# Substitutions in a minibinder against a DUF2267 protein

The target is a DUF2267 domain-containing protein. Its binding site combines a helical surface with the loop that follows it.

Target sequence: MNYDTFVDRVAQRAAAPTERAAALTRAALETLAERLTGGEVLDLAAQLPKPLQQVLKPHPAMEAAERFGAAEFVARVAQRAGVDENVARDGVRAVFTTLREAISGGEFDDVVVQLPRDFRAVVEPVLAPGATRR

Starting binder, 65 residues: MTAAERINAFIEEIDRSGKRGPYMYYKRRLERLLRRIRDSRMSQEEKDALRRKVEVRLEFLEENR

A model of the two together, with the target as the first chain:
Amino acid sequence: MNYDTFVDRVAQRAAAPTERAAALTRAALETLAERLTGGEVLDLAAQLPKPLQQVLKPHPAMEAAERFGAAEFVARVAQRAGVDENVARDGVRAVFTTLREAISGGEFDDVVVQLPRDFRAVVEPVLAPGATRR
Amino acid sequence: MTAAERINAFIEEIDRSGKRGPYMYYKRRLERLLRRIRDSRMSQEEKDALRRKVEVRLEFLEENR
Repeated sequence: MNYDTFVDRVAQRAAAPTERAAALTRAALETLAERLTGGEVLDLAAQLPKPLQQVLKPHPAMEAAERFGAAEFVARVAQRAGVDENVARDGVRAVFTTLREAISGGEFDDVVVQLPRDFRAVVEPVLAPGATRR
Repeated sequence: MTAAERINAFIEEIDRSGKRGPYMYYKRRLERLLRRIRDSRMSQEEKDALRRKVEVRLEFLEENR
């Protein structure tokens, strides 16, 4: 999936203009790079277009990962993107839904395995307005 | 253990080593993996996926040289 398609899908899913969707995408991936081990960050980057690879920067100590939950993840995305937390939460869900489509199922599962159970609410797929919950 | 599983295990071993060795040591290990991928019996799709994993690590190594 190329960069423009990735951002357009985030925009549609977050009900946001393209510029905001790009900011939410960058903020979510920057925050994800802090939450994952460096090896997983690089494995993820290997399946994304170059502009998104440049955002996924592993900690120089490859084994280091910050340990925070979904609420702190959303708060960091909100701060980085300059939006309120409700917009950030919708953006985070949109980014995870788009990642599920952009990368292999095995790579997505490897990312989710590193996340605590409170991330379940943000890793659920987001469809057009009226998305099904199950 | 499949060829893809073995190559992924080598990538993980290199990641765990961190930056303990000299730059040329890590570069040579990663370049050796590229040759092993090229010479393997894996599908082209599998080879391309593993090649990308090694290439992002080579780029990261160069950025932190």

The target's helical surface includes Gly39, Leu42, Asp43, Ala45, Ala46, Lys50 and Gln53, and its loop includes Lys57, Pro58, Pro60 and Met62. Nothing here is measured: structures are predicted, and each effect is judged from the computed interface. Each step makes one substitution in the parent, the best design so far.

## Contacts with target Asp43 and Met62

Step 1 changes binder Lys53 to Asn, on helix 3, where the lysine rests against target Asp43. Predicted affinity is lowered, and the parent stays. The variant cannot be placed with confidence, but asparagine may lack the reach and positive charge that suit an acidic neighbour.

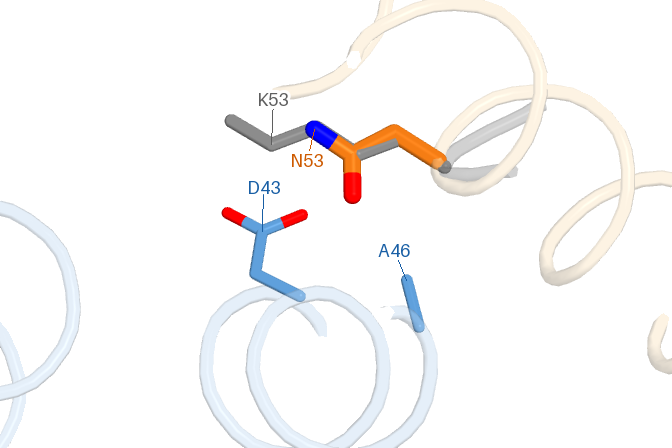
Lys53 to Asn, overlaid on the parent's pose near target Asp43 and Ala46, with the old side chain gray, the new one orange and target residues blue. Throughout, dashed lines are the polar contacts of just the one model drawn; the text follows the consensus of the predictions, so the two can differ.

Step 2 changes binder Asp15 to Asn, on helix 1, where the aspartate touches target Met62. Under this substitution, modelled binding is worse. No reliable complex emerges. Since the two side chains are similar in size, the carboxylate may matter, although the contacts do not show why.

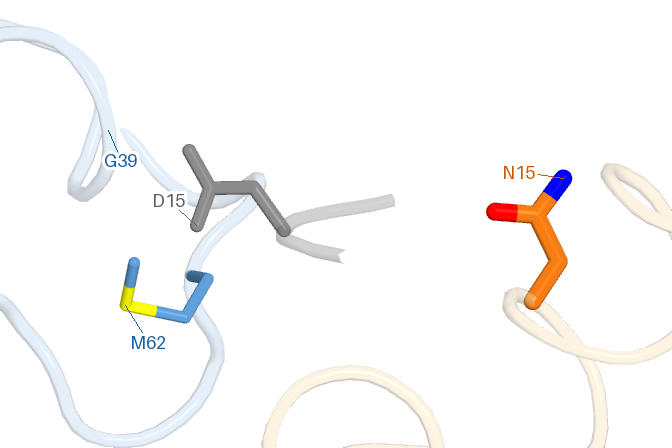
Asp15 to Asn, overlaid on the parent's pose beside target Gly39 and Met62.

Step 3 changes binder Lys19 to Phe, at a loop position that only grazes target Pro60. Predicted binding rises sharply, and this variant becomes the parent. Phe19 lies against target Met62, and pairing an aromatic ring with that flexible, nonpolar side chain plausibly explains the gain. Elsewhere, binder Asp15 now touches target Gly39 and sits near the like charge of target Asp43, while binder Lys53 loses its packing against that aspartate.

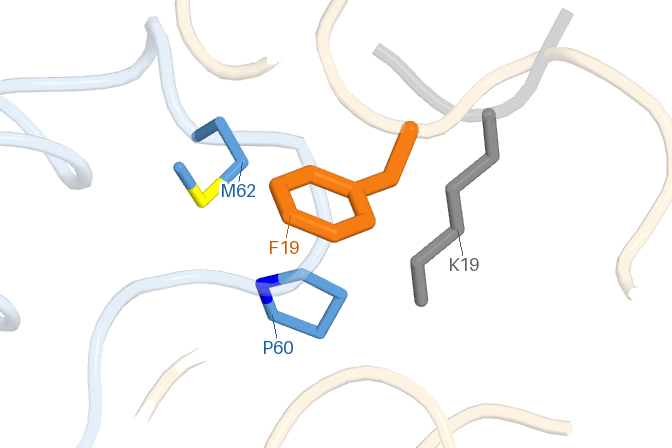
Lys19 to Phe, with target Pro60 and Met62.

## Binder helix 3 along the site

Step 4 changes binder Glu59 to Asp, shortening a residue that forms a salt bridge with target Lys50. Computed affinity is raised, and Asp59 is carried forward. The aspartate only brushes that lysine, so the contacts do not explain the improvement.

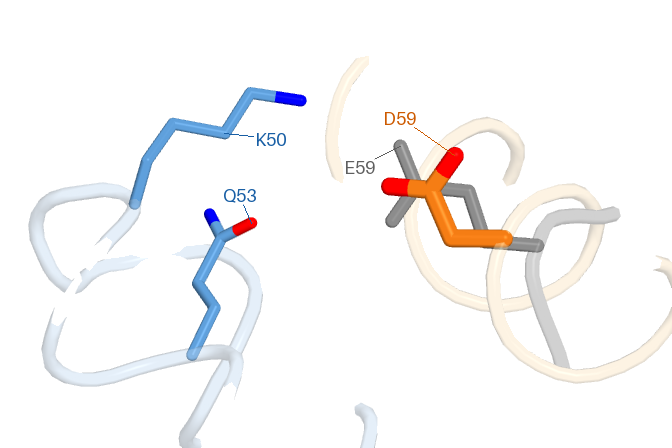
Glu59 to Asp, with target Lys50 and Gln53.

Step 5 changes binder Arg52 to Ile. The arginine lies against target Ala46 and hydrogen-bonds to its backbone. With isoleucine, predicted binding is worse, and Arg52 stays. The packing survives but the hydrogen bond does not, a likely cost of a side chain with no donor.

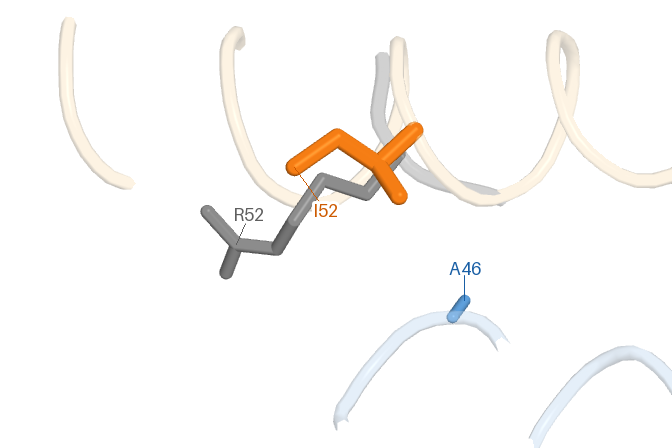
Arg52 to Ile, with target Ala46.

Step 6 changes binder Val56 to Ala, where the valine sits against target Leu42 and Ala46. Modelled binding drops steeply. The variant has no dependable placement; a lone methyl group is probably too small to cover this nonpolar patch.

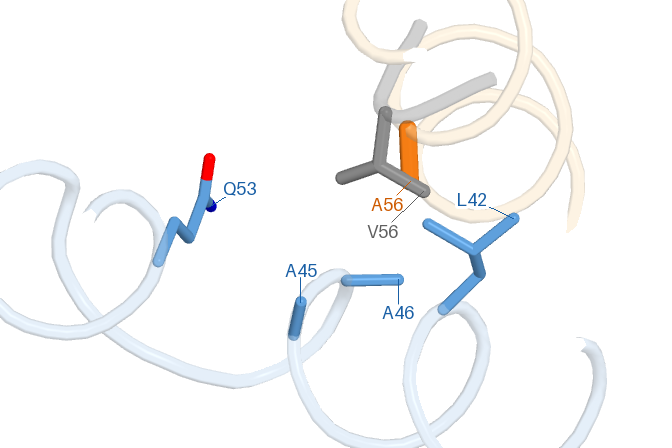
Val56 to Ala, with target Leu42, Ala45, Ala46 and Gln53.

Step 7 changes binder Arg52 to Glu, reversing the charge of the residue bonded to the backbone of target Ala46. Relative to the parent, expected affinity is lowered. Glu52 still touches that alanine and adds a salt bridge to target Lys50 and a hydrogen bond to target Gln53. These apparently do not make up for the lost backbone bond.

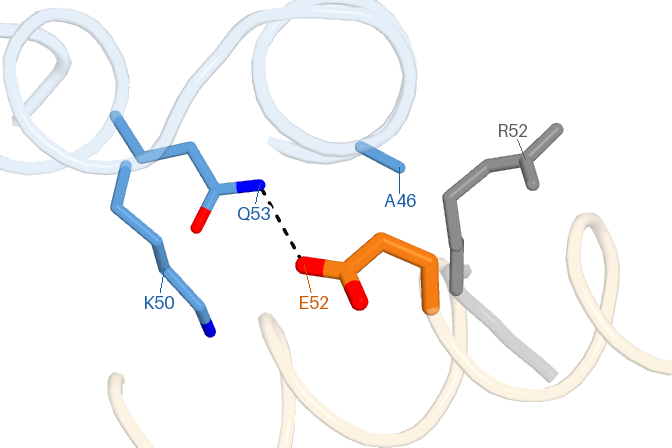
Arg52 to Glu, with target Ala46, Lys50 and Gln53.

Step 8 changes binder Arg57 to Phe. On the target, the arginine hydrogen-bonds to the Gly39 backbone, leans on Leu42 and forms a salt bridge with Asp43. Under this substitution, predicted binding is far worse. The bound arrangement is uncertain, but a phenyl ring can supply neither polar interaction, which likely accounts for the loss.

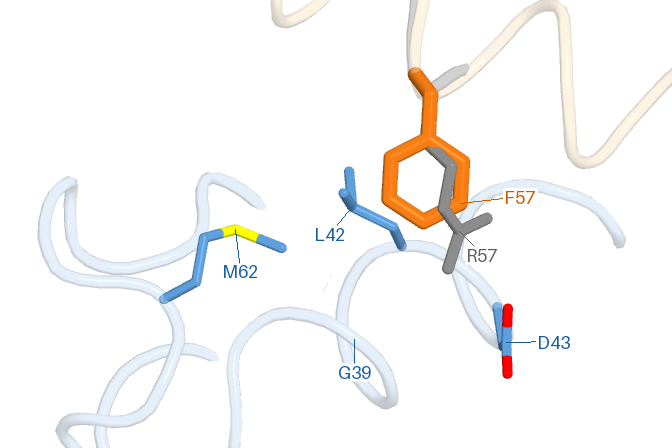
Arg57 to Phe, overlaid on the parent's pose among target Gly39, Leu42, Asp43 and Met62.

Step 9 changes binder Asp59 to Thr, at the position in glancing contact with target Lys50. Computed binding drops sharply, so Asp59 stays. Threonine makes no persistent contact with the target. A negative charge near the lysine may help even without a close salt bridge, though this does not explain why aspartate outranks glutamate.

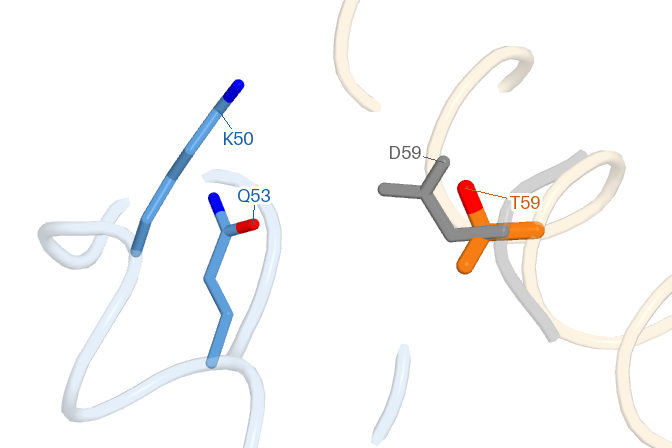
Asp59 to Thr, with target Lys50 and Gln53.

Step 10 changes binder Phe60 to Leu, where the ring touches target Leu42, Pro58 and Met62. Predicted affinity is greatly lowered. No trustworthy pose results. Leucine is also hydrophobic, so the breadth of the ring is probably what lets it span the target's helix and loop.

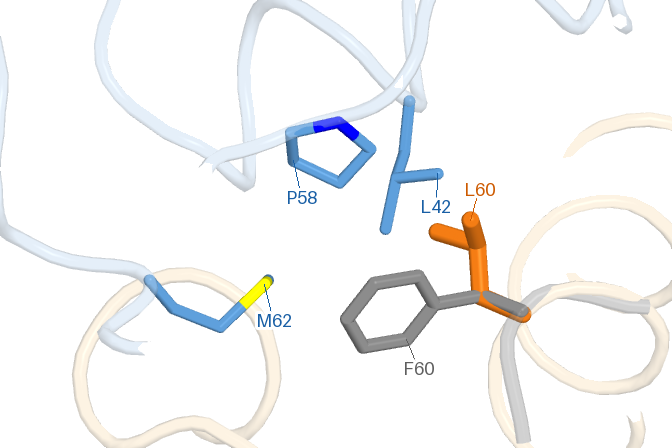
Phe60 to Leu, overlaid on the parent's pose with target Leu42, Pro58 and Met62.

Step 11 changes binder Arg52 to Leu, again replacing the hydrogen-bond partner of target Ala46. With leucine, modelled binding is worse. The new side chain scarcely reaches the alanine and cannot bond to its backbone, suggesting that nonpolar bulk is not enough here.

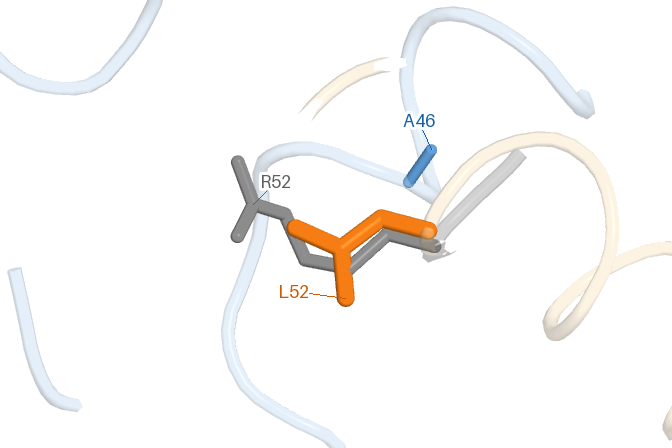
Arg52 to Leu, with target Ala46.

Step 12 changes binder Arg57 to Trp, at the position that engages target Gly39, Leu42 and Asp43. Expected binding drops a long way, and the parent keeps its arginine. The complex cannot be modelled confidently. Tryptophan has a hydrogen-bond donor, but its rigid, uncharged ring presumably cannot serve both the backbone and the carboxylate.

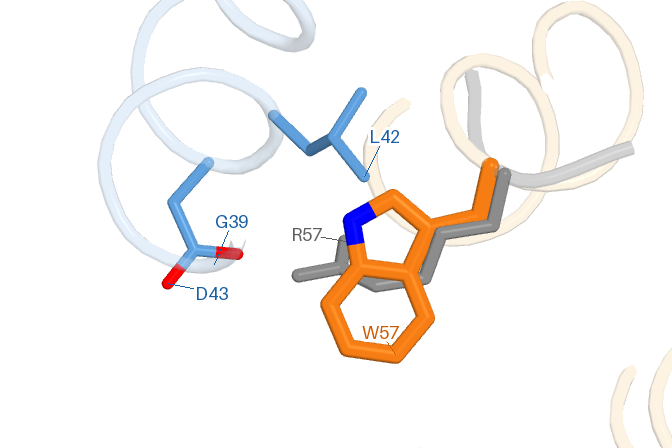
Arg57 to Trp, overlaid on the parent's pose with target Gly39, Leu42 and Asp43.

## Binder helices 1 and 3, in and around the interface

Step 13 changes binder Phe10 to Glu, at a helix 1 position with no lasting target contact. Predicted affinity is raised, and Glu10 joins Phe19 and Asp59 in the parent. The glutamate makes no lasting contact either, so any benefit is presumably indirect, and the contacts leave it unexplained.

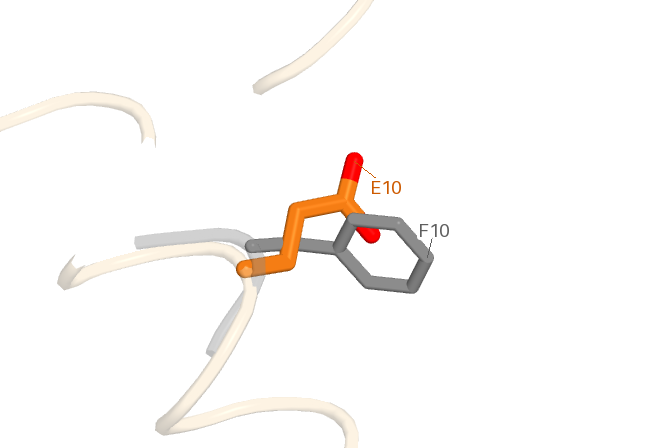
Phe10 to Glu, with no target residue near enough to draw.

Step 14 changes binder Val56 to Tyr. In this parent, the valine nestles against target Leu42, Ala45 and Ala46. Under the substitution, computed binding is far worse. Tyrosine keeps those neighbours and reaches target Gln53. Binder Arg16, Phe19 and Arg52 gain contacts with target Glu63, Leu42 and Gln47, respectively, but binder Phe60 loses target Met62. The large ring may force the binder into a less favorable seating.

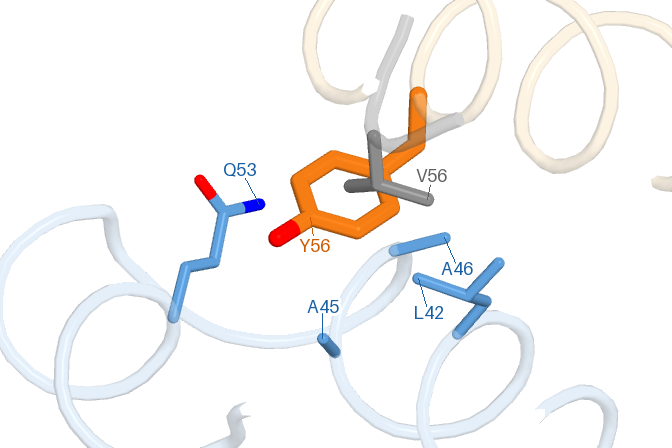
Val56 to Tyr, with target Leu42, Ala45, Ala46 and Gln53.

Step 15 changes binder Arg52 to Tyr, where the arginine both touches and hydrogen-bonds to target Ala46. Predicted binding drops steeply. The ring rests on the alanine without the backbone bond. That loss, shared by every replacement here, likely contributes, but does not explain why tyrosine costs so much.

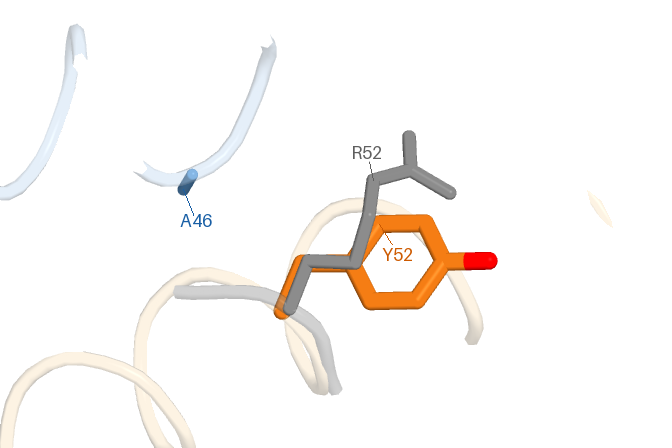
Arg52 to Tyr, with target Ala46.

Step 16 changes binder Asp15 to Tyr, where the aspartate lies against target Gly39 and Met62. Modelled affinity is greatly lowered, and the parent stays. Tyr15 contacts target Gly38, Gly39 and Leu42. Meanwhile, binder Glu12 comes close to the like-charged target Asp43, and binder Phe60 loses target Met62, suggesting that the added bulk disturbs the surrounding fit.

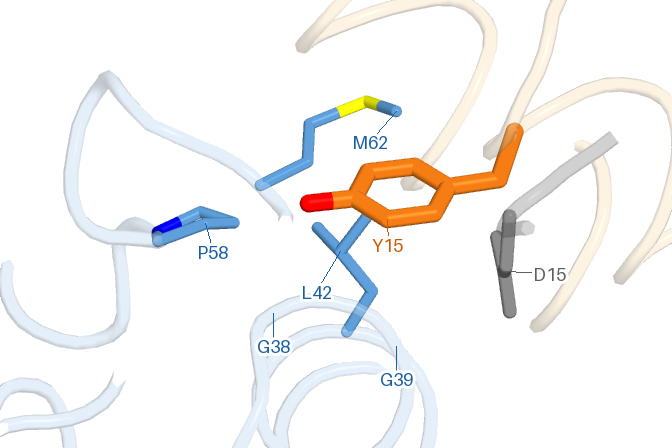
Asp15 to Tyr, with target Gly38, Gly39, Leu42, Pro58 and Met62.

## The whole interface

The highest-ranked design comes from step 13 and combines Phe10 to Glu, Lys19 to Phe and Glu59 to Asp. Its predicted binding is far better than that of the start. Its confidently modelled interface includes salt bridges from binder Lys53 to target Asp43 and from binder Glu63 to target Lys57.

Final binder: MTAAERINAEIEEIDRSGFRGPYMYYKRRLERLLRRIRDSRMSQEEKDALRRKVEVRLDFLEENR

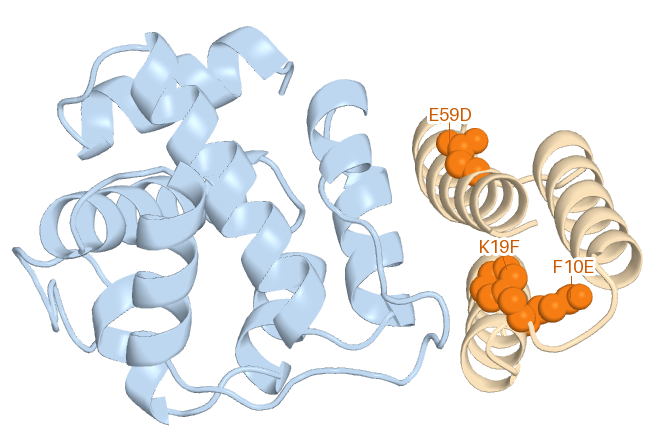
The final complex, with the target pale blue, the binder pale orange and side chains that differ from the start as orange spheres.

The predictions favor a binder with closely sized nonpolar side chains: a compact valine at 56 against target Leu42, Ala45 and Ala46, a phenylalanine at 60 spanning target Leu42 and the loop, and another at 19 against target Met62. Around these, they favor long, positive side chains: Arg52 for the backbone of target Ala46, Arg57 for target Gly39 and Asp43, and Lys53 beside that same aspartate. They also prefer small acidic residues at binder positions 15 and 59, and glutamate over phenylalanine at 10, for less clear reasons.

The predictions argue against giving up either arginine's backbone hydrogen bond, shrinking binder positions 56 or 60, placing a bulky ring at 15 or 56, or removing the charge at 15, 53 or 59. Added contacts alone do not ensure better predicted binding when existing ones are lost in exchange.